The target is large ribosomal subunit protein uL23 from Spirochaetota: MKLEYHNIIYKPAFNEKSTNLQGQNKYTFYIHQDANKKMVAEAVSNLFNVKVINVNIVNLPRKAKQRDRFHPGFTNFRKKAIVTIAKGQQIKELIVE

The starting antibody Fv, with heavy (HC) and light (LC) chains each numbered sequentially: VH: QVQLQESGPGLVKPSETLSLTCAVSGYSISSDDSWGWIRQPPGKGLEWIGSIYSNGITLYNPSLKSRVTISVDTSKNQFSLKLSSVTAADTAVYYCAGLDEESFTFYNWGQGTLVTVSS VL: QSVLTQPPSVSAAPGQKVTISCSGSSSDIEYRPVSWYQQLPGTAPKLLIYDDSDRPSGIPDRFSGSKSGTSATLGITGLQTGDEADYYCGTFIILLGIVFGGGTKLEIK

Modelled complex:
């Protein structure tokens, strides 16, 4: 099965830990469960026009859904990727000002 | 009960900046909350304008990105929208909403406010 | 061109059931959470379904969501005249952001 880039990279991570990694040129994304490092590097490079130096993939445990709060349930994302880009580049869409 | 209410001018002249505020009641907003703005031209469908996510990350509709600013003021328990250089095409009902950033769903909506762009 | 395609309208009689489709390319919807919103005439939209099939508190189980391949489906059974509304699907696509379908008007005849 061939995946288009926007199906490999689902969404950025918005939490403080992931945002703080931007100071190390690292950006965190939730990714397709079948994605590997090469697929992620290609997808990020093409989606954001950046040079990817390294990709670290993190497998996440599944969690029970939570309901009835201001924070309704979570999705079934099971993988994250921490992507390091070339020094001097940024993913401008994701930079906290 | 958490409620959202849009406020701002109902009439804006072409080329000016549309400015709206969403007041949140029944809940103290924080940097961990996510909020969005959606508009609906009369008789047409929903169009996402933009969202502000935890830690201040903003994402905007690419077709509007150069004209849109969304911000949060936790001290006033409000978030806001500015849309610059408006034209008649920006006439719409504007909704503010609470956003779940995990599912990208708008789980709580304001009533909406009509903004007309006219001379 | 909408990324998500919905039929412009559907109709059915009270007490019957109806389905409303939301179609994308094989890549746009298959692996993404889909939400559904109801907009009664003259009101703000209201969340019906999130994460493809989950109902928020207060939404009766006669509203259901499913997804198969490139198509998501909202099902409504036991149709009531108060269900006459516009229905929108939604999802998130990186670089595009949150996208809505064009909407489906449900008419109760």
């Amino acid at each position: 099965m061939k995946l288009e880039y926007h199906n490999i990279i689902y969404k950025p991570a918005f939490n403080e830990k992931s945002t703080n990694l931007q100071g190390q040129n690292k950006y965190t994304f939730y990714i397709h469960q079948d994605a590997n490092k090469k697929m992620v590097a290609e997808a990020v490079s093409n989606l954001f026009n950046v040079k990817v130096i390294n990709v670290n993939i993190v497998n996440l445990p599944r969690k029970a859904k939570q309901r009835d709060r201001f924070h309704p349930g979570f999705t079934n994302f099971r993988k994250k990727a921490i992507v390091t880009i070339a020094k001097g580049q940024q993913i401008k869409e994701l930079i906290v000002e | 009960q958490v409620q959202l209410q849009e406020s701002g001018p109902g009439l804006v002249k072409p080329s000016e900046t549309l400015s709206l505020t969403c007041a949140v009641s029944g809940y103290s907003i924080s940097s961990d909350d996510s909020w969005g703005w959606i508009r609906q031209p009369p008789g047409k469908g929903l169009e996402w304008i933009g969202s502000i996510y935890s830690n201040g990350i903003t994402l905007y509709n690419p077709s509007l990105k150069s004209r849109v600013t969304i911000s949060v003021d936790t001290s006033k328990n409000q978030f806001s929208l500015k849309l610059s250089s408006v034209t008649a095409a920006d006439t719409a009902v504007y909704y503010c909403a609470g956003l779940d950033e995990e599912s990208f769903t708008f789980y709580n909506w304001g009533q909406g406010t009509l903004v007309t762009v006219s001379s | 061109q909408s990324v998500l395609t919905q039929p412009p309208s559907v109709s059915a009689a009270p007490g019957q059931k109806v389905t409303i489709s939301c179609s994308g390319s094989s890549s746009d919807i298959e692996y993404r959470p889909v939400s559904w919103y109801q907009q009664l005439p003259g009101t703000a939209p209201k969340l019906l379904i999130y994460d493809d099939s989950d109902r928020p508190s207060g939404i009766p189980d006669r509203f259901s969501g499913s997804k198969s391949g490139t198509s998501a489906t909202l099902g409504i059974t036991g149709l009531q005249t108060g269900d006459e509304a516009d229905y929108y699907c939604g999802t998130f696509i990186i670089l595009l952001g949150i996208v809505f379908g064009g909407g489906t008007k449900l008419e109760i005849k």

Our structures are computed, so every binding effect is a prediction rather than a measurement.

## Variant 1

We begin by swapping HC tyrosine 107 to isoleucine and LC arginine 32 to tyrosine. Tyr107 rests against target Phe70 and Pro72, while Arg32 hydrogen-bonds to target Asn7 and the His6 backbone. The pair presumably makes the binder far inferior to our template, the best design so far. No reliable pose emerges, and either swap could be responsible.

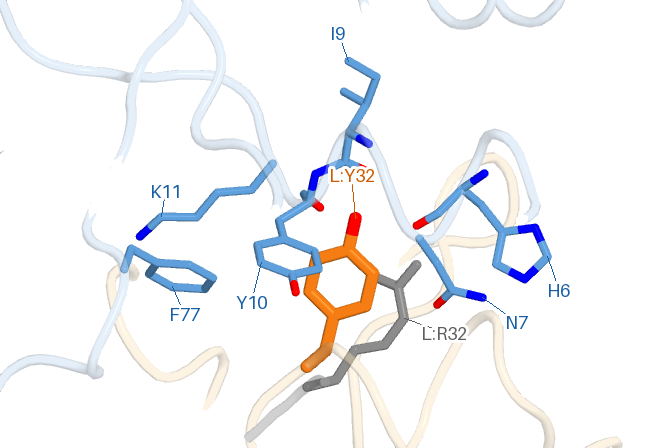
LC arginine 32 (gray) to tyrosine (orange), overlaid on the earlier pose near target His6, Asn7 and Tyr10 (blue). Only one of the repeated predictions is pictured each time, with dashes for its possible hydrogen bonds; the text follows the consensus of the predictions, so the two can differ.

## Variant 2

Next come LC arginine 32 to isoleucine and LC serine 57 to asparagine. Of the old residues, only Arg32 steadily touches the target. As a result, predicted affinity falls sharply. The pose is uncertain; isoleucine's inability to make side-chain hydrogen bonds is a plausible, unproven cause.

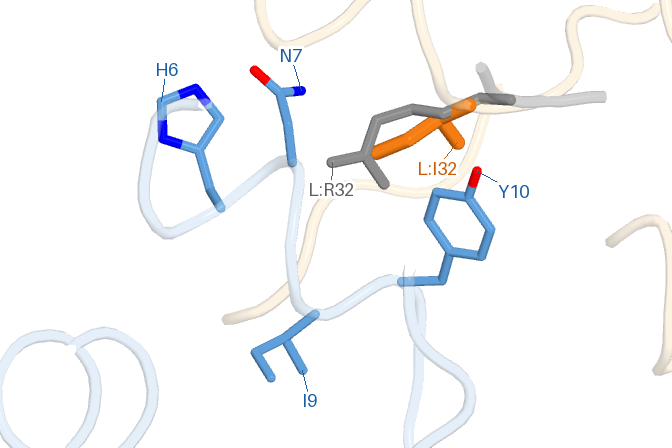
LC arginine 32 to isoleucine, near target His6 and Asn7.

## Variant 3

Now take LC serine 53 to aspartate, where the serine has no lasting target contact. The modeled hold is essentially unchanged. Aspartate finds no partner either, which probably explains the indifference.

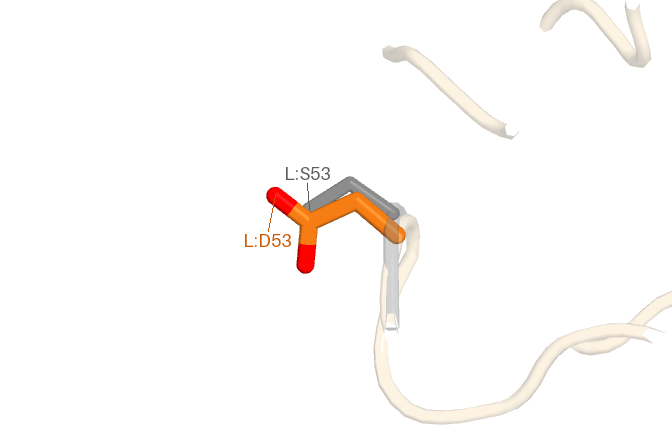
LC serine 53 to aspartate, with no target residue close enough to draw.

## Variant 4

We swap HC glutamate 101 to aspartate. Glu101 lies against target Phe14, and its backbone hydrogen-bonds to target Lys11. In predicted binding, the variant is on par with the template, which we keep. Both contacts survive, so the extra methylene seems dispensable.

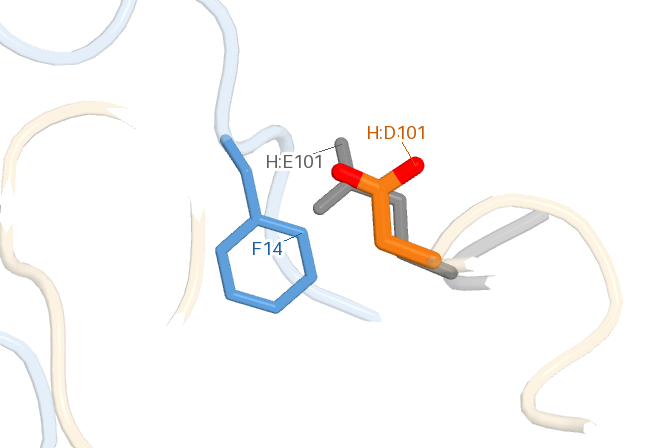
HC glutamate 101 to aspartate, beside target Phe14.

## Variant 5

Here we pair HC tyrosine 27 to phenylalanine with LC isoleucine 94 to tyrosine. Tyr27 touches target Phe70; Ile94 nestles among target His6, Lys11, Leu47 and Phe48. Computed affinity drops steeply. There is no trustworthy pose. A ring may overcrowd the space around LC 94, though we cannot separate the swaps.

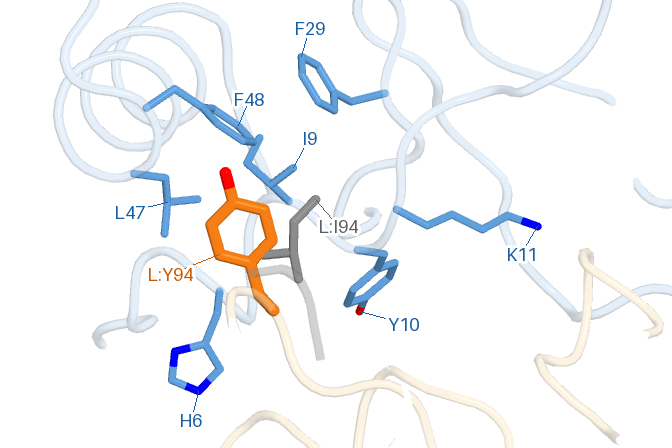
LC isoleucine 94 to tyrosine, overlaid on the earlier pose near target His6, Leu47 and Phe48.

## Variant 6

We try LC arginine 32 to aspartate alone, replacing the partner of target His6 and Asn7. The predicted hold loosens greatly. No convincing pose forms. Aspartate is short and negative, and probably cannot donate the hydrogen bond that the target's backbone takes from arginine.

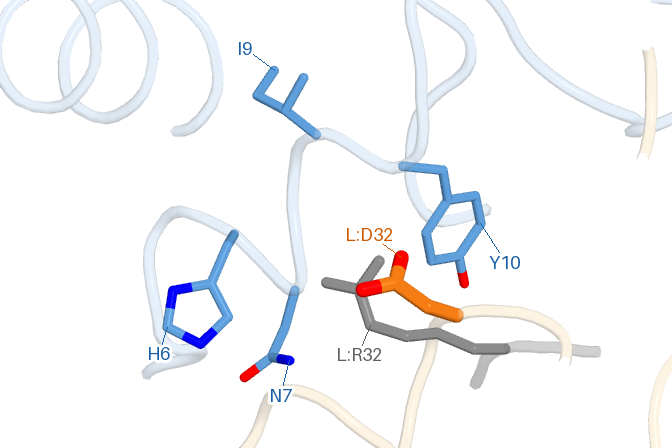
LC arginine 32 to aspartate, near target His6 and Asn7.

## Variant 7

Consider LC isoleucine 94 to valine, in the hollow lined by target His6, Lys11, Leu47 and Phe48. This presumably leaves the binder inferior to the template. Just one carbon is gone, yet the pose becomes uncertain, suggesting that this spot needs a close fit.

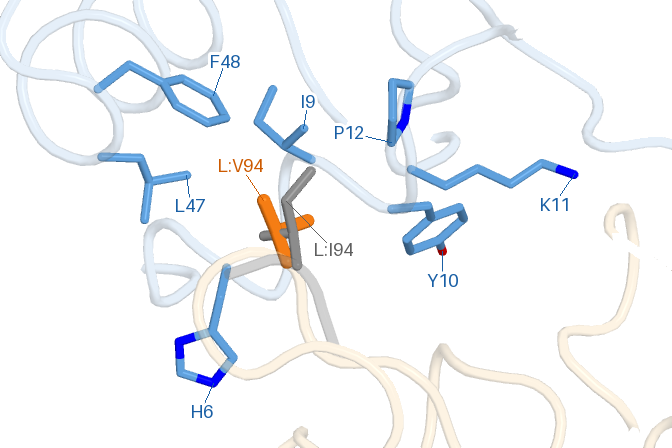
LC isoleucine 94 to valine, among target His6, Lys11, Leu47 and Phe48.

## Variant 8

We combine HC asparagine 55 to glutamate with HC leucine 59 to phenylalanine. Asn55 hydrogen-bonds to the target's Phe14 backbone and touches its Glu16; Leu59 leans on that same Phe14. Predicted affinity decreases sharply. Without a dependable pose we can only speculate: glutamate may repel Glu16, or the new ring may crowd Phe14.

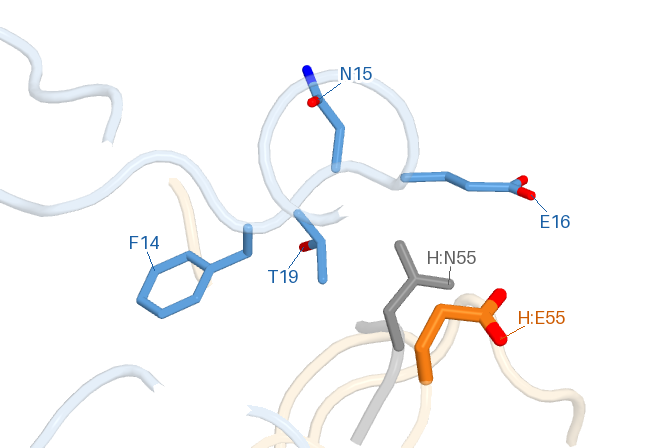
HC asparagine 55 to glutamate, overlaid on the earlier pose near target Phe14 and Glu16.

## Variant 9

Now we swap HC glutamate 101 to glutamine and HC tyrosine 107 to aspartate. Glu101 meets target Lys11 and Phe14, and Tyr107 meets target Phe70 and Pro72. The modeled hold tightens, and this becomes our template.

Gln101 only grazes its neighbors, and Asp107 has no steady partner. Elsewhere, HC Ile57 reaches target Leu94 and LC Pro33 reaches target Phe77, while two other contacts lapse. These shifts do not clearly explain the gain, and neither swap can claim it alone.

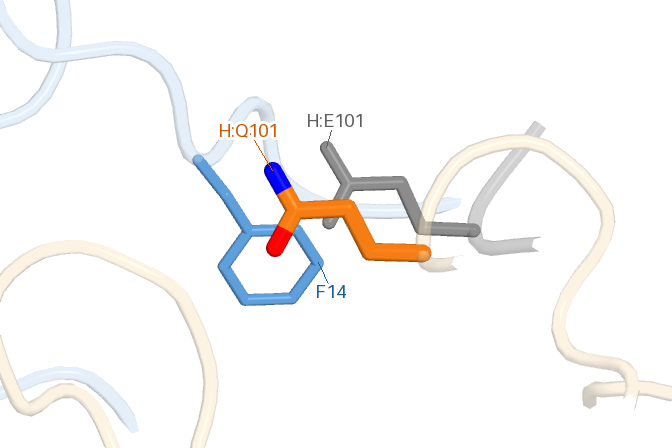
HC glutamate 101 to glutamine, beside target Phe14.

## Variant 10

Next are HC threonine 58 to isoleucine and LC arginine 32 to histidine. Thr58 brushes target Glu93, and Arg32 now holds only the target's His6 backbone. The binder is predicted to be superior to the template, so both swaps carry forward.

His32 keeps that hydrogen bond, rests against His6 and bonds to target Asn7. HC Ile58 touches target Glu97 and pairs backbones with target Ile95, while HC Gly56 pairs with Glu97. A compact donor on LC and strand-like pairing on HC may both contribute.

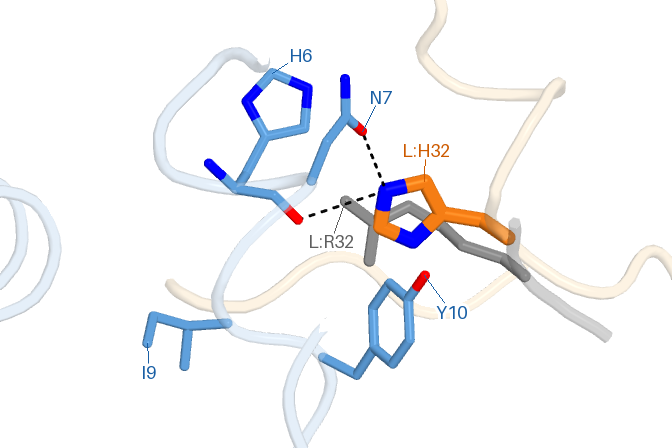
LC arginine 32 to histidine, near target His6 and Asn7.

## Variant 11

We swap LC phenylalanine 92 to tyrosine, where the ring lies against target Lys11 and Pro12. As a result, computed affinity decreases. Tyrosine keeps both contacts and adds target Tyr10, so the contacts do not explain the loss. Perhaps the hydroxyl is costly to bury.

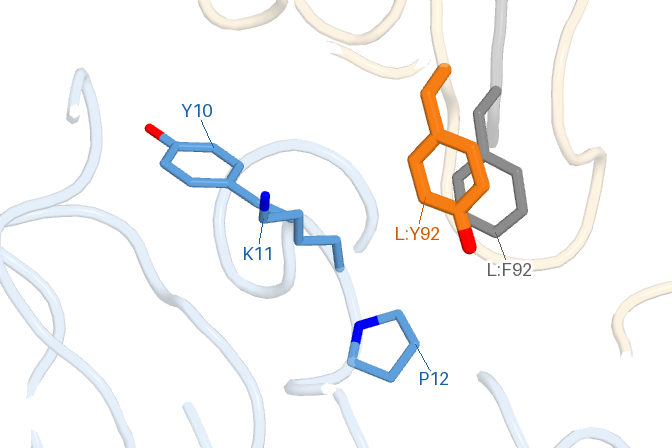
LC phenylalanine 92 to tyrosine, beside target Tyr10, Lys11 and Pro12.

## Variant 12

Here we revert HC isoleucine 58 to threonine and HC glutamine 101 to glutamate. Ile58 engages target Ile95 and Glu97; Gln101 now rests on target Phe14. The predicted hold loosens considerably.

Glu101 regains its backbone bond to target Lys11, but HC 56 and 58 lose their backbone pairing with the target. At least one of the replaced residues seems to matter.

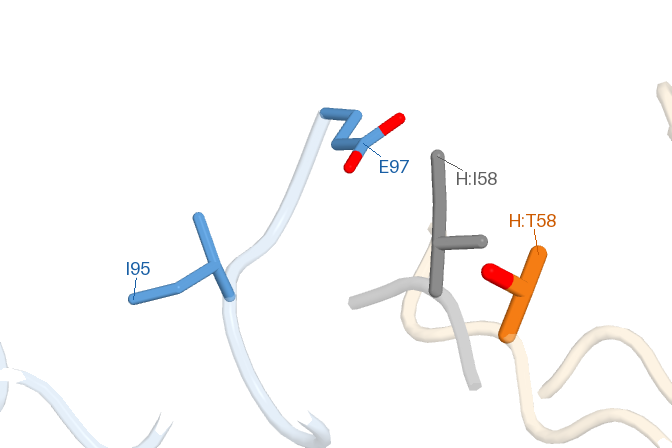
HC isoleucine 58 to threonine, near target Ile95 and Glu97.

## Variant 13

Now take LC isoleucine 93 to tyrosine, where isoleucine touches only target His6. This presumably makes the binder superior to the template, and we adopt it.

Tyr93 spans target Leu3 and His6. Next door, LC Ile94 gains a backbone hydrogen bond to His6 and contacts with target Lys11 and Pro12, although HC Glu102 loses its backbone bond to Lys11. The larger ring probably covers more of the target's helix and seats the loop better.

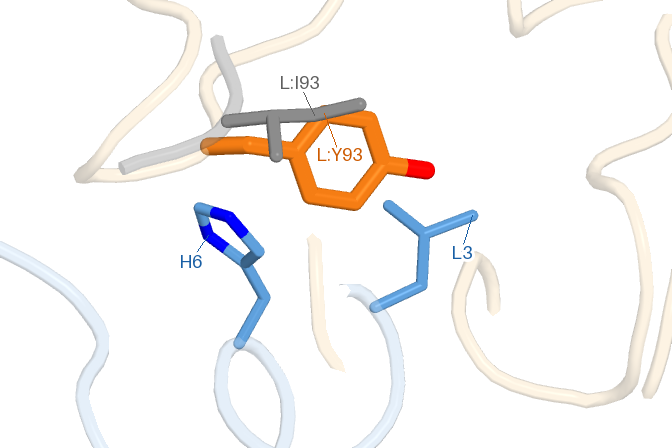
LC isoleucine 93 to tyrosine, beside target Leu3 and His6.

## Variant 14

We pair HC leucine 59 to arginine with LC phenylalanine 92 to tyrosine. Leu59 now skims target Glu93 and Leu94; Phe92 sits on target Lys11 and Pro12. Predicted affinity falls steeply.

Tyr92 keeps those contacts and Arg59 bonds to the Glu93 backbone, but HC Ser54 loses its bond to the target's Phe14 backbone. Arginine may unsettle that loop, compounding the cost of tyrosine.

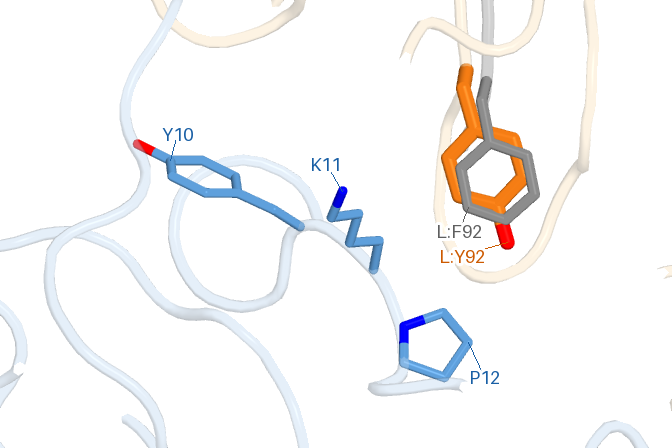
LC phenylalanine 92 to tyrosine, near target Tyr10, Lys11 and Pro12.

## Variant 15

This time HC isoleucine 57 to threonine accompanies LC phenylalanine 92 to tyrosine. Ile57 touches target Phe14 and Thr19, and Phe92 touches target Lys11 and Pro12. The modeled hold loosens.

The pose shifts, with Thr57 losing Thr19 and Tyr92 losing Pro12. Since tyrosine was unfavorable alone, threonine's share is unclear.

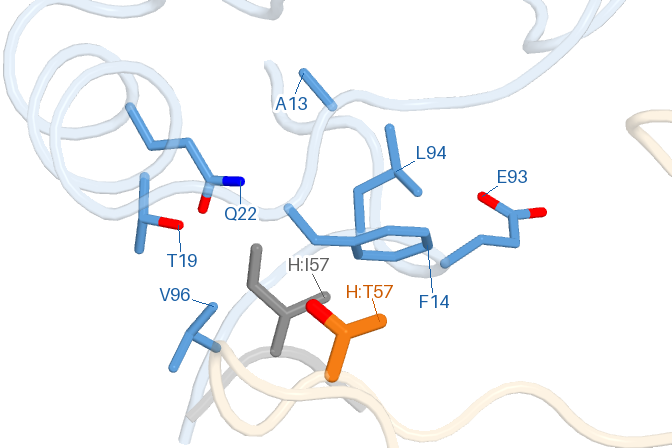
HC isoleucine 57 to threonine, near target Phe14, Thr19 and Val96.

## Variant 16

We swap LC proline 33 to aspartate. In this template, the proline has no steady target contact. The binder is predicted to be far inferior.

Asp33 gains a hydrogen bond to target Asn76 and a salt bridge to target Arg78, but the pose moves and HC Glu102 loses its salt bridge to target Lys11. Proline's rigidity may have held the loop in a useful shape.

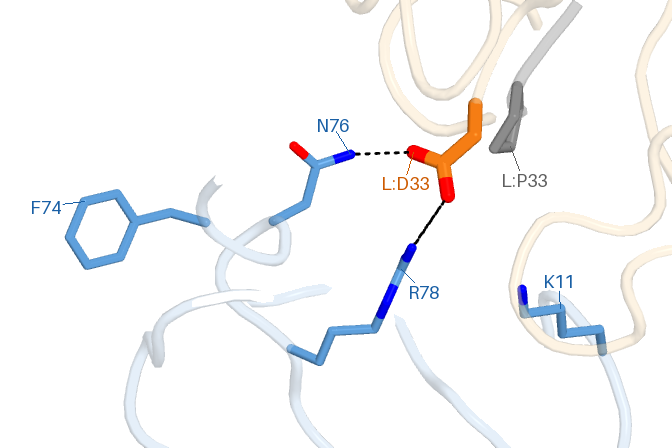
LC proline 33 to aspartate, near target Lys11, Asn76 and Arg78.

## Variant 17

We combine LC proline 56 to alanine with LC phenylalanine 92 to tyrosine. Pro56 has no regular target partner, while Phe92 meets target Lys11 and Pro12. Computed affinity decreases.

Ala56 stays out of contact, Tyr92 loses Pro12, and LC His32 no longer lies against target His6. New salt bridges from LC Asp54 to target Lys65 and Arg67 apparently do not compensate, and tyrosine is the likelier cause.

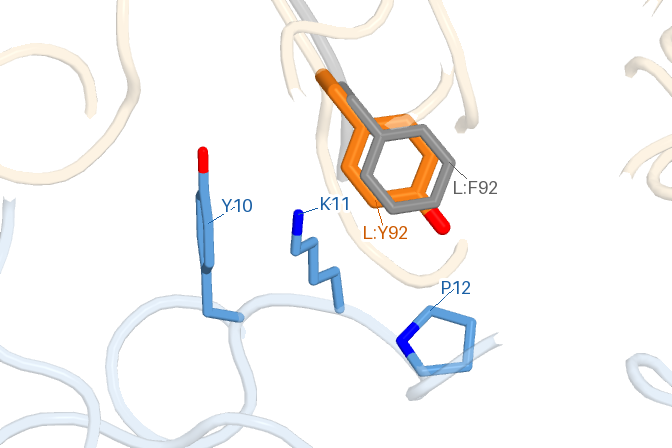
LC phenylalanine 92 to tyrosine, with target Tyr10, Lys11 and Pro12.

## What this target wants

Our best design is variant 13, carrying HC Ile58, Gln101 and Asp107 with LC His32 and Tyr93. It is predicted to bind far better than the start, with moderate confidence in its interface.

Its sequence is: VH: QVQLQESGPGLVKPSETLSLTCAVSGYSISSDDSWGWIRQPPGKGLEWIGSIYSNGIILYNPSLKSRVTISVDTSKNQFSLKLSSVTAADTAVYYCAGLDQESFTFDNWGQGTLVTVSS VL: QSVLTQPPSVSAAPGQKVTISCSGSSSDIEYHPVSWYQQLPGTAPKLLIYDDSDRPSGIPDRFSGSKSGTSATLGITGLQTGDEADYYCGTFYILLGIVFGGGTKLEIK

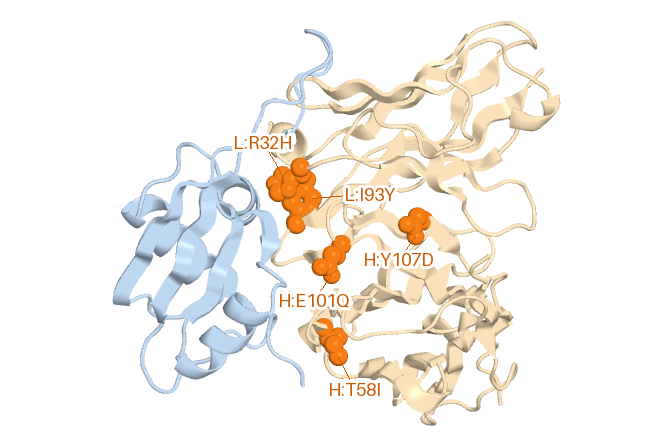
The final complex, with the target pale blue, the binder pale orange and the changed side chains as orange spheres.

The predictions favor a grip on the target's N-terminal region. Around target His6, they favor a hydrogen-bond donor such as histidine at LC 32, a broad ring at LC 93 and a snug isoleucine at LC 94. LC Phe92 covers target Lys11 and Pro12, and LC Leu95 meets target Leu47 and Phe48.

On HC, Tyr53, Ile57, Gln101 and Phe104 surround target Phe14, while the small polar Ser54 and Asn55 bond to its backbone. Glu102 supplies negative charge for target Lys11 and Arg78. HC Ile58 and Gln101 are favored together, although Ile58's backbone pairing does not persist in the final model. The starting contacts with target Phe70 and Pro72 appear dispensable.

The predictions disfavor aspartate at LC 32 or 33, valine at LC 94 and tyrosine at LC 92. Here, a new hydrogen bond or salt bridge seems worth little if it disturbs the fit around target His6, Lys11 and Phe14.